Mutations of a nanobody against a bacterial XRE family transcriptional regulator

The nanobody covered a surface of helices and loops in the C-terminal half of its target, a bacterial XRE family transcriptional regulator. This surface mixed aromatic and aliphatic side chains with small polar ones.

Target sequence: MIMSNFPDWFTQEYRRWNKTRPGEEDFLAFCSLLGYTPETVLSWMHGESTPQNGEVLSIAGMFSVKVYKVLGLPEPDKEILQAYVSFSNLAGELRSKAAHALWEADVEIKNNRISPQSDEAKAIIAKTFDKWGFAVSGN

Starting nanobody sequence: QVQLAESGGGLVQPGGSLRLSCSASGGISGFKSMGWYRQAPGKQRELVASIFRILLELTNYADSVKGRFTISRDNVEKRVYLEMNNLKPEDTAVYYCNAFRDGVNYWGQGTQVTVSS

Predicted starting complex, target first:
């Protein structure tokens, strides 16, 4: 059995994504939507670097959690990932910040063995998102 | 299908205030992410403020409007607001309401905000 490596898998997912778009291939639009520079995204496609941390979560939100299996990484908490993908049409810097914040929150929740749906998990999410430039709404 | 309706734009002097309002034809409760974008002539559309839900409700603002603008959501009146205070000429733009649900972005027609002495 031949397994896909990450660069080939990621490039194939980009091509599939681009095929569903009207008009020409638009790599710059893809990078902008994903929230990373063209240089970074090309380095992933060429195998010159590997996405880490919140970058992997951002890719998962764009395509699928299969990215974790392709990279040989453990999947994040399902509740955290599901929360991210349910609003993940955010773009640009905001998208990448949200992905990093959610990844950091998931790591802290797991490291402290906190129930992902608890008030304690909500407090961790609020603190972590504040660090990345988000604030809890007044209601 | 879903129609977003903005109101509250207009002409105001520097230092003045405006409150933008946005409603959706089926109510706003089904949208986990809503926001305001603006576009000035010759510039790209930029995010001004967003409000979204991950177990709790969160907001984010462009650096240029932090401390002056406030986004809020009113579930009773079923509206999202952008309260704009201490307005500056550089805030002049068409402001668009945005909502996101089930992988689809919805946009309003836009409302003009002009800040001029």
């Amino acid at each position: 059995m031949i397994m896909s490596n990450f660069p080939d898998w990621f490039t194939q997912e980009y091509r599939r994504w681009n095929k569903t778009r009207p008009g020409e291939e638009d790599f710059l639009a893809f990078c902008s939507l994903l929230g990373y520079t063209p240089e970074t995204v090309l380095s992933w496609m060429h195998g010159e670097s590997t996405p880490q941390n919140g970058e992997v979560l951002s890719i998962a939100g764009m395509f699928s959690v299969k990215v974790y299996k392709v990279l040989g990484l453990p999947e994040p908490d399902k509740e955290i990932l599901q929360a991210y993908v349910s609003f993940s049409n955010l773009a640009g810097e905001l998208r990448s910040k949200a992905a990093h914040a959610l990844w950091e929150a998931d790591v802290e929740i797991k490291n402290n063995r906190i129930s992902p749906q608890s008030d304690e998990a909500k407090a961790i999410i609020a603190k972590t998102f504040d660090k990345w430039g988000f604030a809890v709404s007044g209601n | 299908q879903v129609q977003l309706a903005e109101s509250g734009g207009g002409l105001v002097q520097p230092g003045g205030s405006l409150r933008l309002s946005c409603s959706a034809s089926g109510g706003i409760s089904g949208f986990k992410s809503m926001g305001w974008y603006r576009q000035a002539p010759g510039k790209q559309r930029e995010l001004v403020a967003s409000i979204f839900r991950i177990l709790l409700e969160l907001t984010n603002y462009a650096d240029s409007v932090k401390g002056r603008f406030t986004i809020s959501r009113d579930n009773v009146e079923k509206r999202v607001y952008l309260e704009m205070n201490n307005l500056k000429p550089e805030d002049t733009a068409v402001y668009y309401c945005n909502a996101f649900r089930d992988g689809v972005n919805y946009w309003g027609q836009g409302t003009q905000v002009t800040v001029s002495s």

Residues are numbered sequentially along each chain, not by an antibody scheme. Both the structures and the effects of mutations were computed, and none was measured. Each mutant was compared with the parent sequence, meaning the best design up to that point. All mutations were in the binder.

1. S33H in CDR1 with S50R in CDR2 was predicted to be harmful. The serines had only grazed the target, S33 at F87 and L90, and S50 at L94. The mutant could not be placed reliably, perhaps because larger polar side chains did not fit beside these hydrophobic residues.

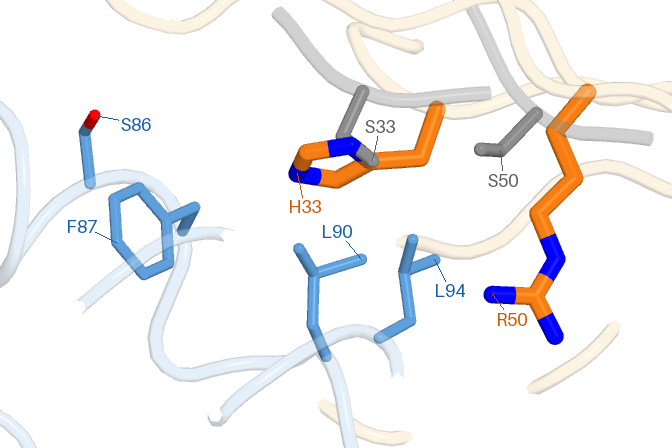
S33H and S50R near target F87, L90 and L94, with old side chains gray, new ones orange and target residues blue. Dashes in these pictures mark polar contacts in a single prediction; the text counts only contacts that most of the models share.

2. L56I in CDR2 was predicted to be helpful. Leucine had rested against target K122, while isoleucine also reached I125 and A126, although framework L47 left target L94. Branching nearer the backbone may have suited this helix face. The mutant became the parent sequence.

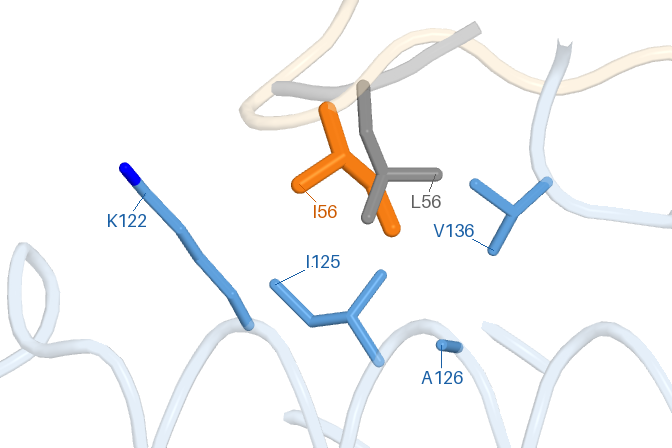
L56I with target K122, I125 and A126.

3. The CDR2 mutation E57Q was predicted to be harmful. Glutamine kept glutamate's hydrogen bonds to target S137 and added one to the backbone of N139. Elsewhere, binder L55 gained target Q117 and A121, and binder F52 lost L90. These contacts did not clearly explain the decline, though the negative charge may have mattered.

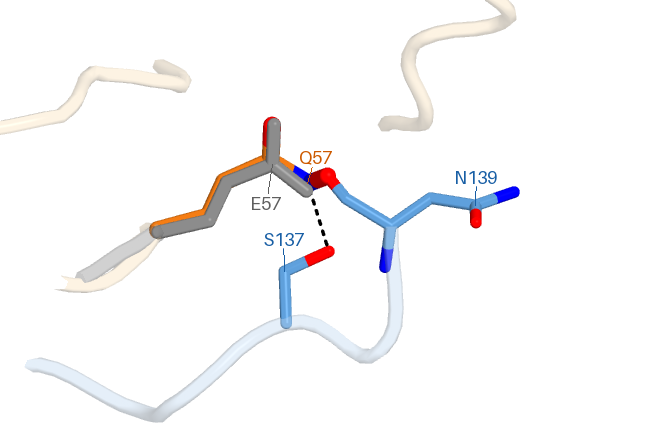
E57Q with target S137 and N139.

4. Together, L55V and T59M in CDR2 were predicted to be helpful. Valine touched target K122 and I125, as leucine had. Methionine kept the backbone-to-backbone hydrogen bond with target A135, trading threonine's side-chain bond for packing against A135 and V136. Binder N60 and N98 lost hydrogen bonds. Neither mutation could be credited alone, and both entered the parent sequence.

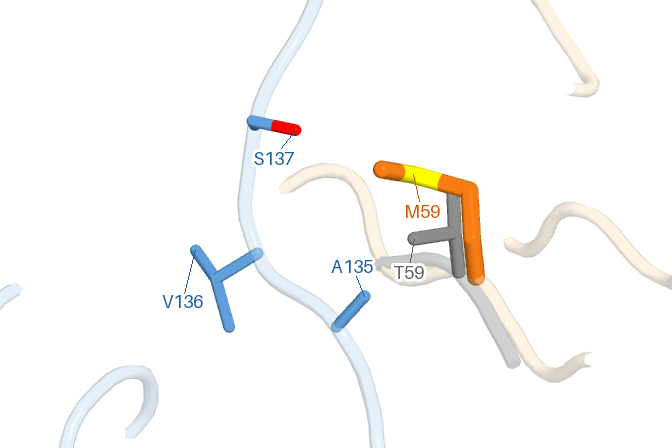
T59M with target A135, V136 and S137.

5. K32S in CDR1 combined with F52Y in CDR2 was predicted to be harmful. Serine settled against target S86, which lysine had only brushed. Tyrosine retained phenylalanine's contacts with target F87 and L90 but lost F134. Its hydroxyl may have suited this nonpolar site poorly, though K32S could also have contributed.

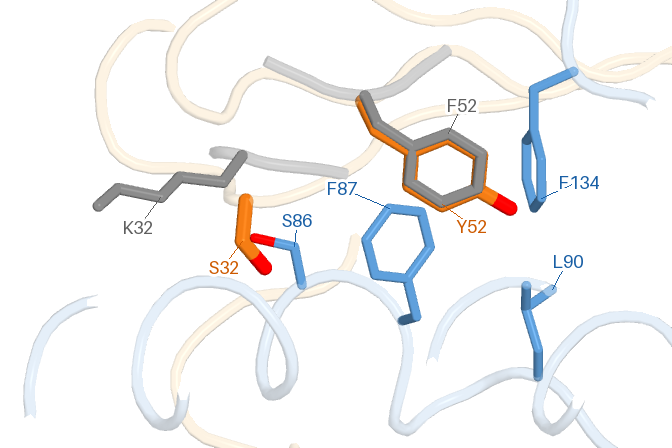
F52Y and K32S with target S86, F87, L90 and F134.

6. F52L with the CDR3 mutation F100V was predicted to be very harmful. In the parent sequence, F52 lay against target F87, L90 and F134, and F100 against N89. With both rings replaced by smaller side chains, no dependable binding arrangement emerged, and their separate effects remained unknown.

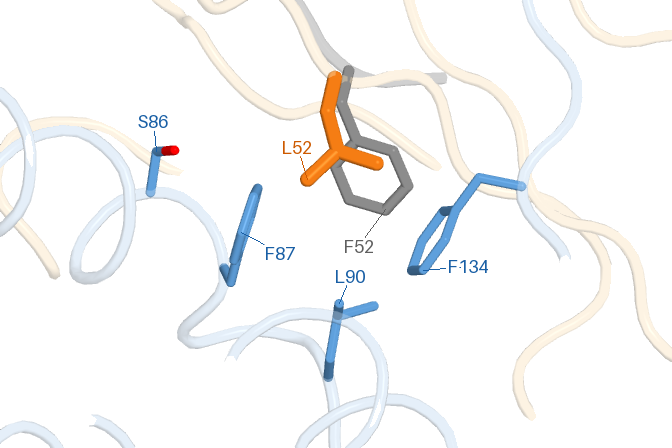
F52L with target S86, F87, L90 and F134.

7. I54V and the reversion M59T, both in CDR2, were predicted to be very helpful. Valine kept isoleucine's contacts with target F87 and F129 and added A83, while threonine recovered its side-chain bond to the A135 backbone. Hydrogen bonds also formed from binder S33 to target N89 and from the binder R53 backbone to target S86. The loop may have seated better, though neither mutation was tested alone. Both were carried forward.

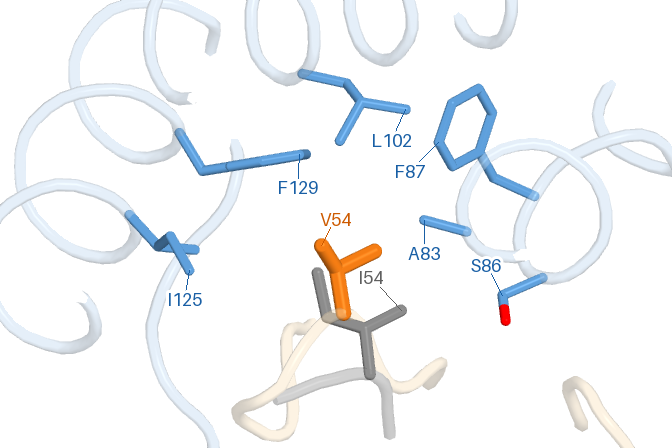
I54V with target A83, F87 and F129.

8. On its own, F52L was predicted to be very harmful. Phenylalanine now sat among target S86, F87, F129 and F134. Leucine lost S86 and F129 while gaining L90, and the hydrogen bond from binder R53 disappeared. Hydrophobicity alone was apparently insufficient in this aromatic cluster.

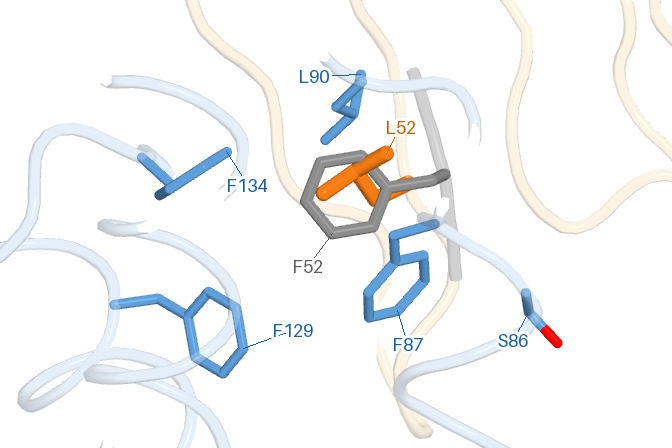
F52L with target S86, F87, F129 and F134.

9. For F52M with N105L in CDR3, the predicted effect was very harmful. Methionine still reached target F87, F129 and F134 but lost S86. Leucine touched target N89 without being able to make asparagine's hydrogen bond. Either the missing ring or the missing bond could have been costly, despite new hydrogen bonds from binder S33 and Y37.

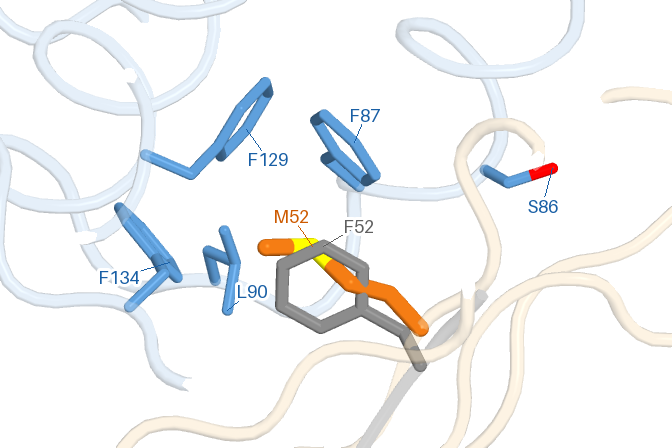
F52M with target F87, F129 and F134.

10. Pairing F52L with I56P was predicted to be very harmful, and no trustworthy complex was obtained. The mutations removed the ring facing the target's phenylalanines and the isoleucine lying along K122, I125 and A126. Proline may have distorted CDR2, but F52L had been damaging even without it.

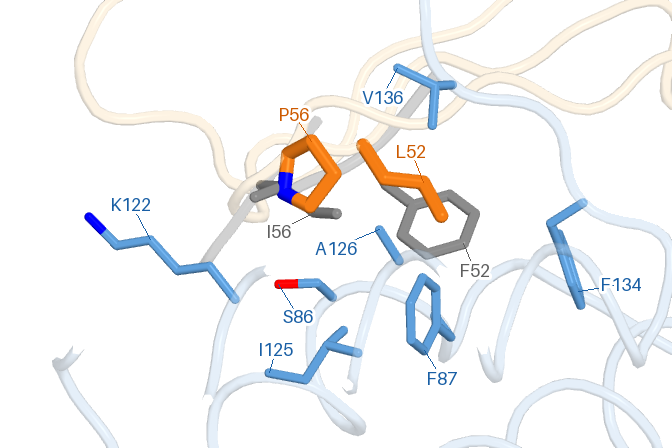
F52L and I56P with target F87, K122, I125 and F134.

11. L58V in CDR2 was predicted to be harmful. Leucine had bridged target F129 and V136, whereas valine touched F129 and F134. Binder I56 picked up V136, but framework N60 lost its hydrogen bond to the target G133 backbone. The shorter side chain probably filled this site less well.

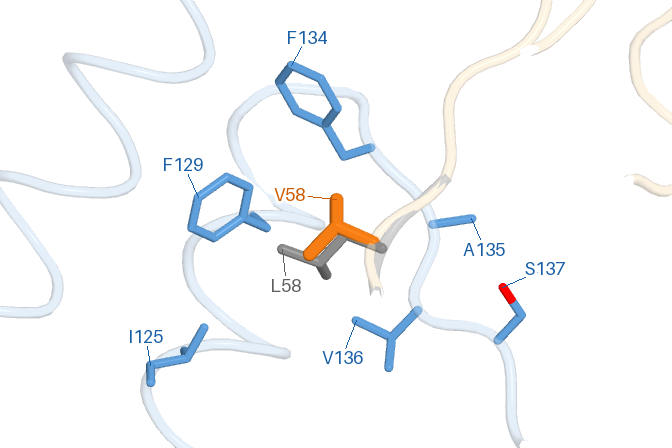
L58V with target F129, F134 and V136.

12. F52Y and V54L together were predicted to be harmful. Leucine met the same target residues as valine (A83, F87 and F129), but tyrosine exchanged S86 and F129 for L90. Binder S33 lost its bond to target N89, bonding to the S86 backbone instead, and the R53 bond was lost. Added bulk at either position may have displaced the loop.

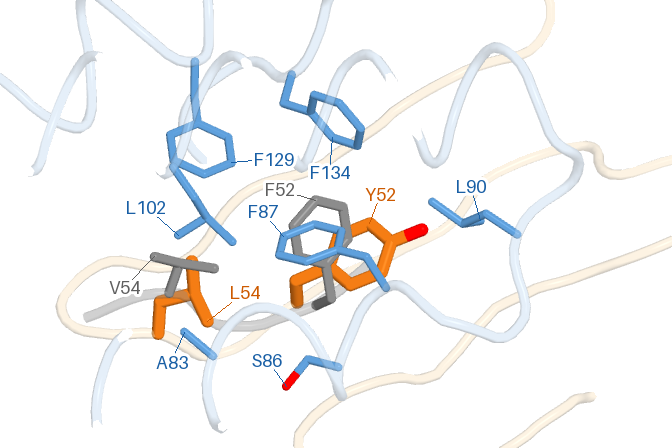
F52Y and V54L with target A83, F87, L90 and F129.

13. The single mutation F52H was predicted to be harmful. Histidine hydrogen-bonded to the target S86 backbone and touched F87, L90 and F134, but both it and binder V54 lost F129. The penalty was smaller than for leucine, suggesting that a flat ring helped even when it was more polar.

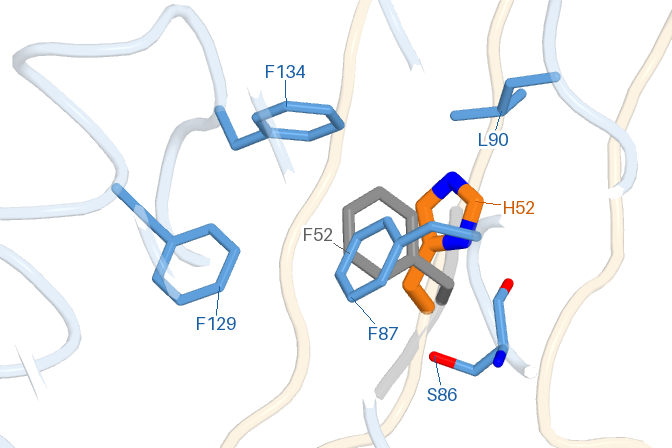
F52H with target S86, F87, F129 and F134.

14. The CDR2 pair I56Y and L58M was predicted to be very harmful. I56 had covered target K122, I125 and A126, and L58 had covered F129 and V136. The mutant had no reliably modelled position on the target, so crowding by tyrosine or a poor fit of methionine remained conjecture.

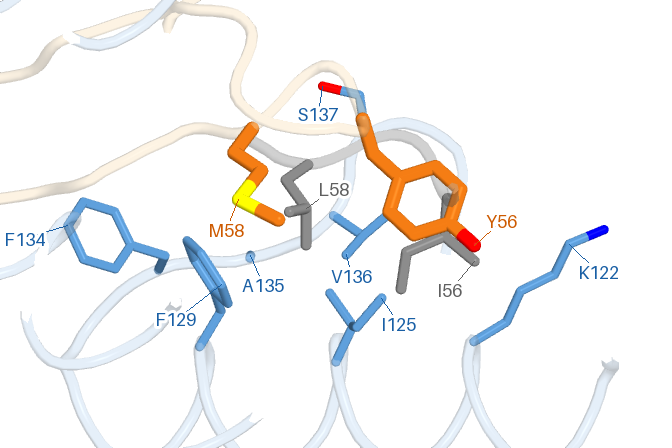
L58M and I56Y with target K122, I125, F129 and V136.

15. F100Q in CDR3 was predicted to be very harmful. Glutamine gave up phenylalanine's packing against target N89 and formed hydrogen bonds to S88 and the V85 backbone. In CDR2, R53 lost its bond to target S86 and V54 lost F129. The new polar contacts apparently could not replace the ring's broad surface.

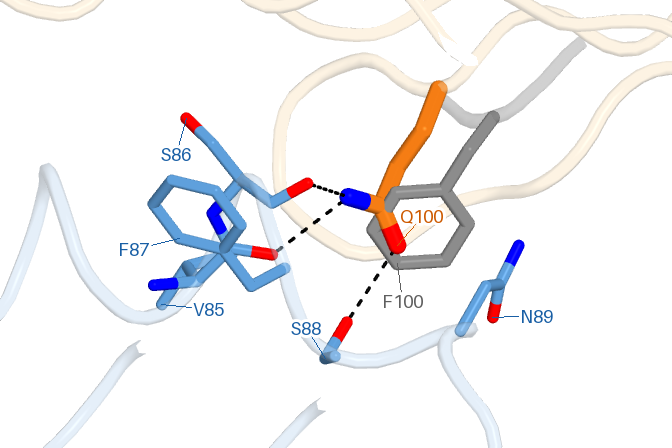
F100Q with target V85, S88 and N89.

16. S50K with T59P, both in CDR2, was predicted to be very harmful and yielded no convincing complex. S50 had lightly touched target L90, where a long, charged side chain might fit badly. Proline lacks both the backbone NH and the hydroxyl available to T59 for bonding with target A135. Either change could have been responsible.

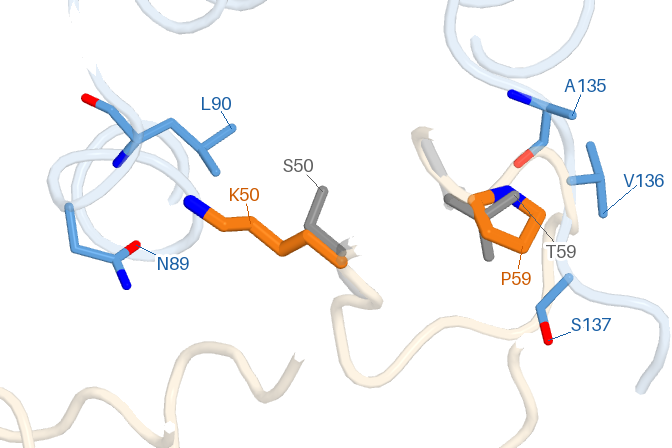
T59P and S50K laid onto the parent's pose, with target L90, A135 and S137.

The best design was mutant 7, which carried I54V, L55V and L56I, with T59 restored. Its interface was modelled with confidence and was predicted to be far better than the starting one.

Final nanobody sequence: QVQLAESGGGLVQPGGSLRLSCSASGGISGFKSMGWYRQAPGKQRELVASIFRVVIELTNYADSVKGRFTISRDNVEKRVYLEMNNLKPEDTAVYYCNAFRDGVNYWGQGTQVTVSS

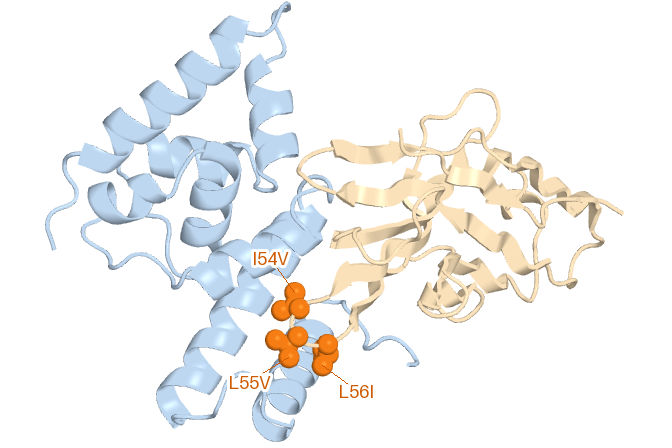
The final complex, with the target pale blue, the binder pale orange and side chains differing from the start as orange spheres.

The predictions favored an interface carried mainly by CDR2. Binder position 52 preferred phenylalanine against target F87, F129 and F134. Compact, branched side chains (V54, V55 and I56) suited the adjoining helices, and L58 spanned target F129 and V136. E57 and T59 paired through their backbones with target S137 and A135, with glutamate preferred to glutamine at 57. Around target N89, the favored design combined the ring of F100 with hydrogen bonds from S33 and N105.

The predictions argued against replacing F52 or F100 and against shortening L58. Large polar residues at 33 and 50, proline at 56 or 59, and tyrosine at 56 were also disfavored, although these were tested only in pairs. An added hydrogen bond did not in itself signal improvement when existing packing was lost.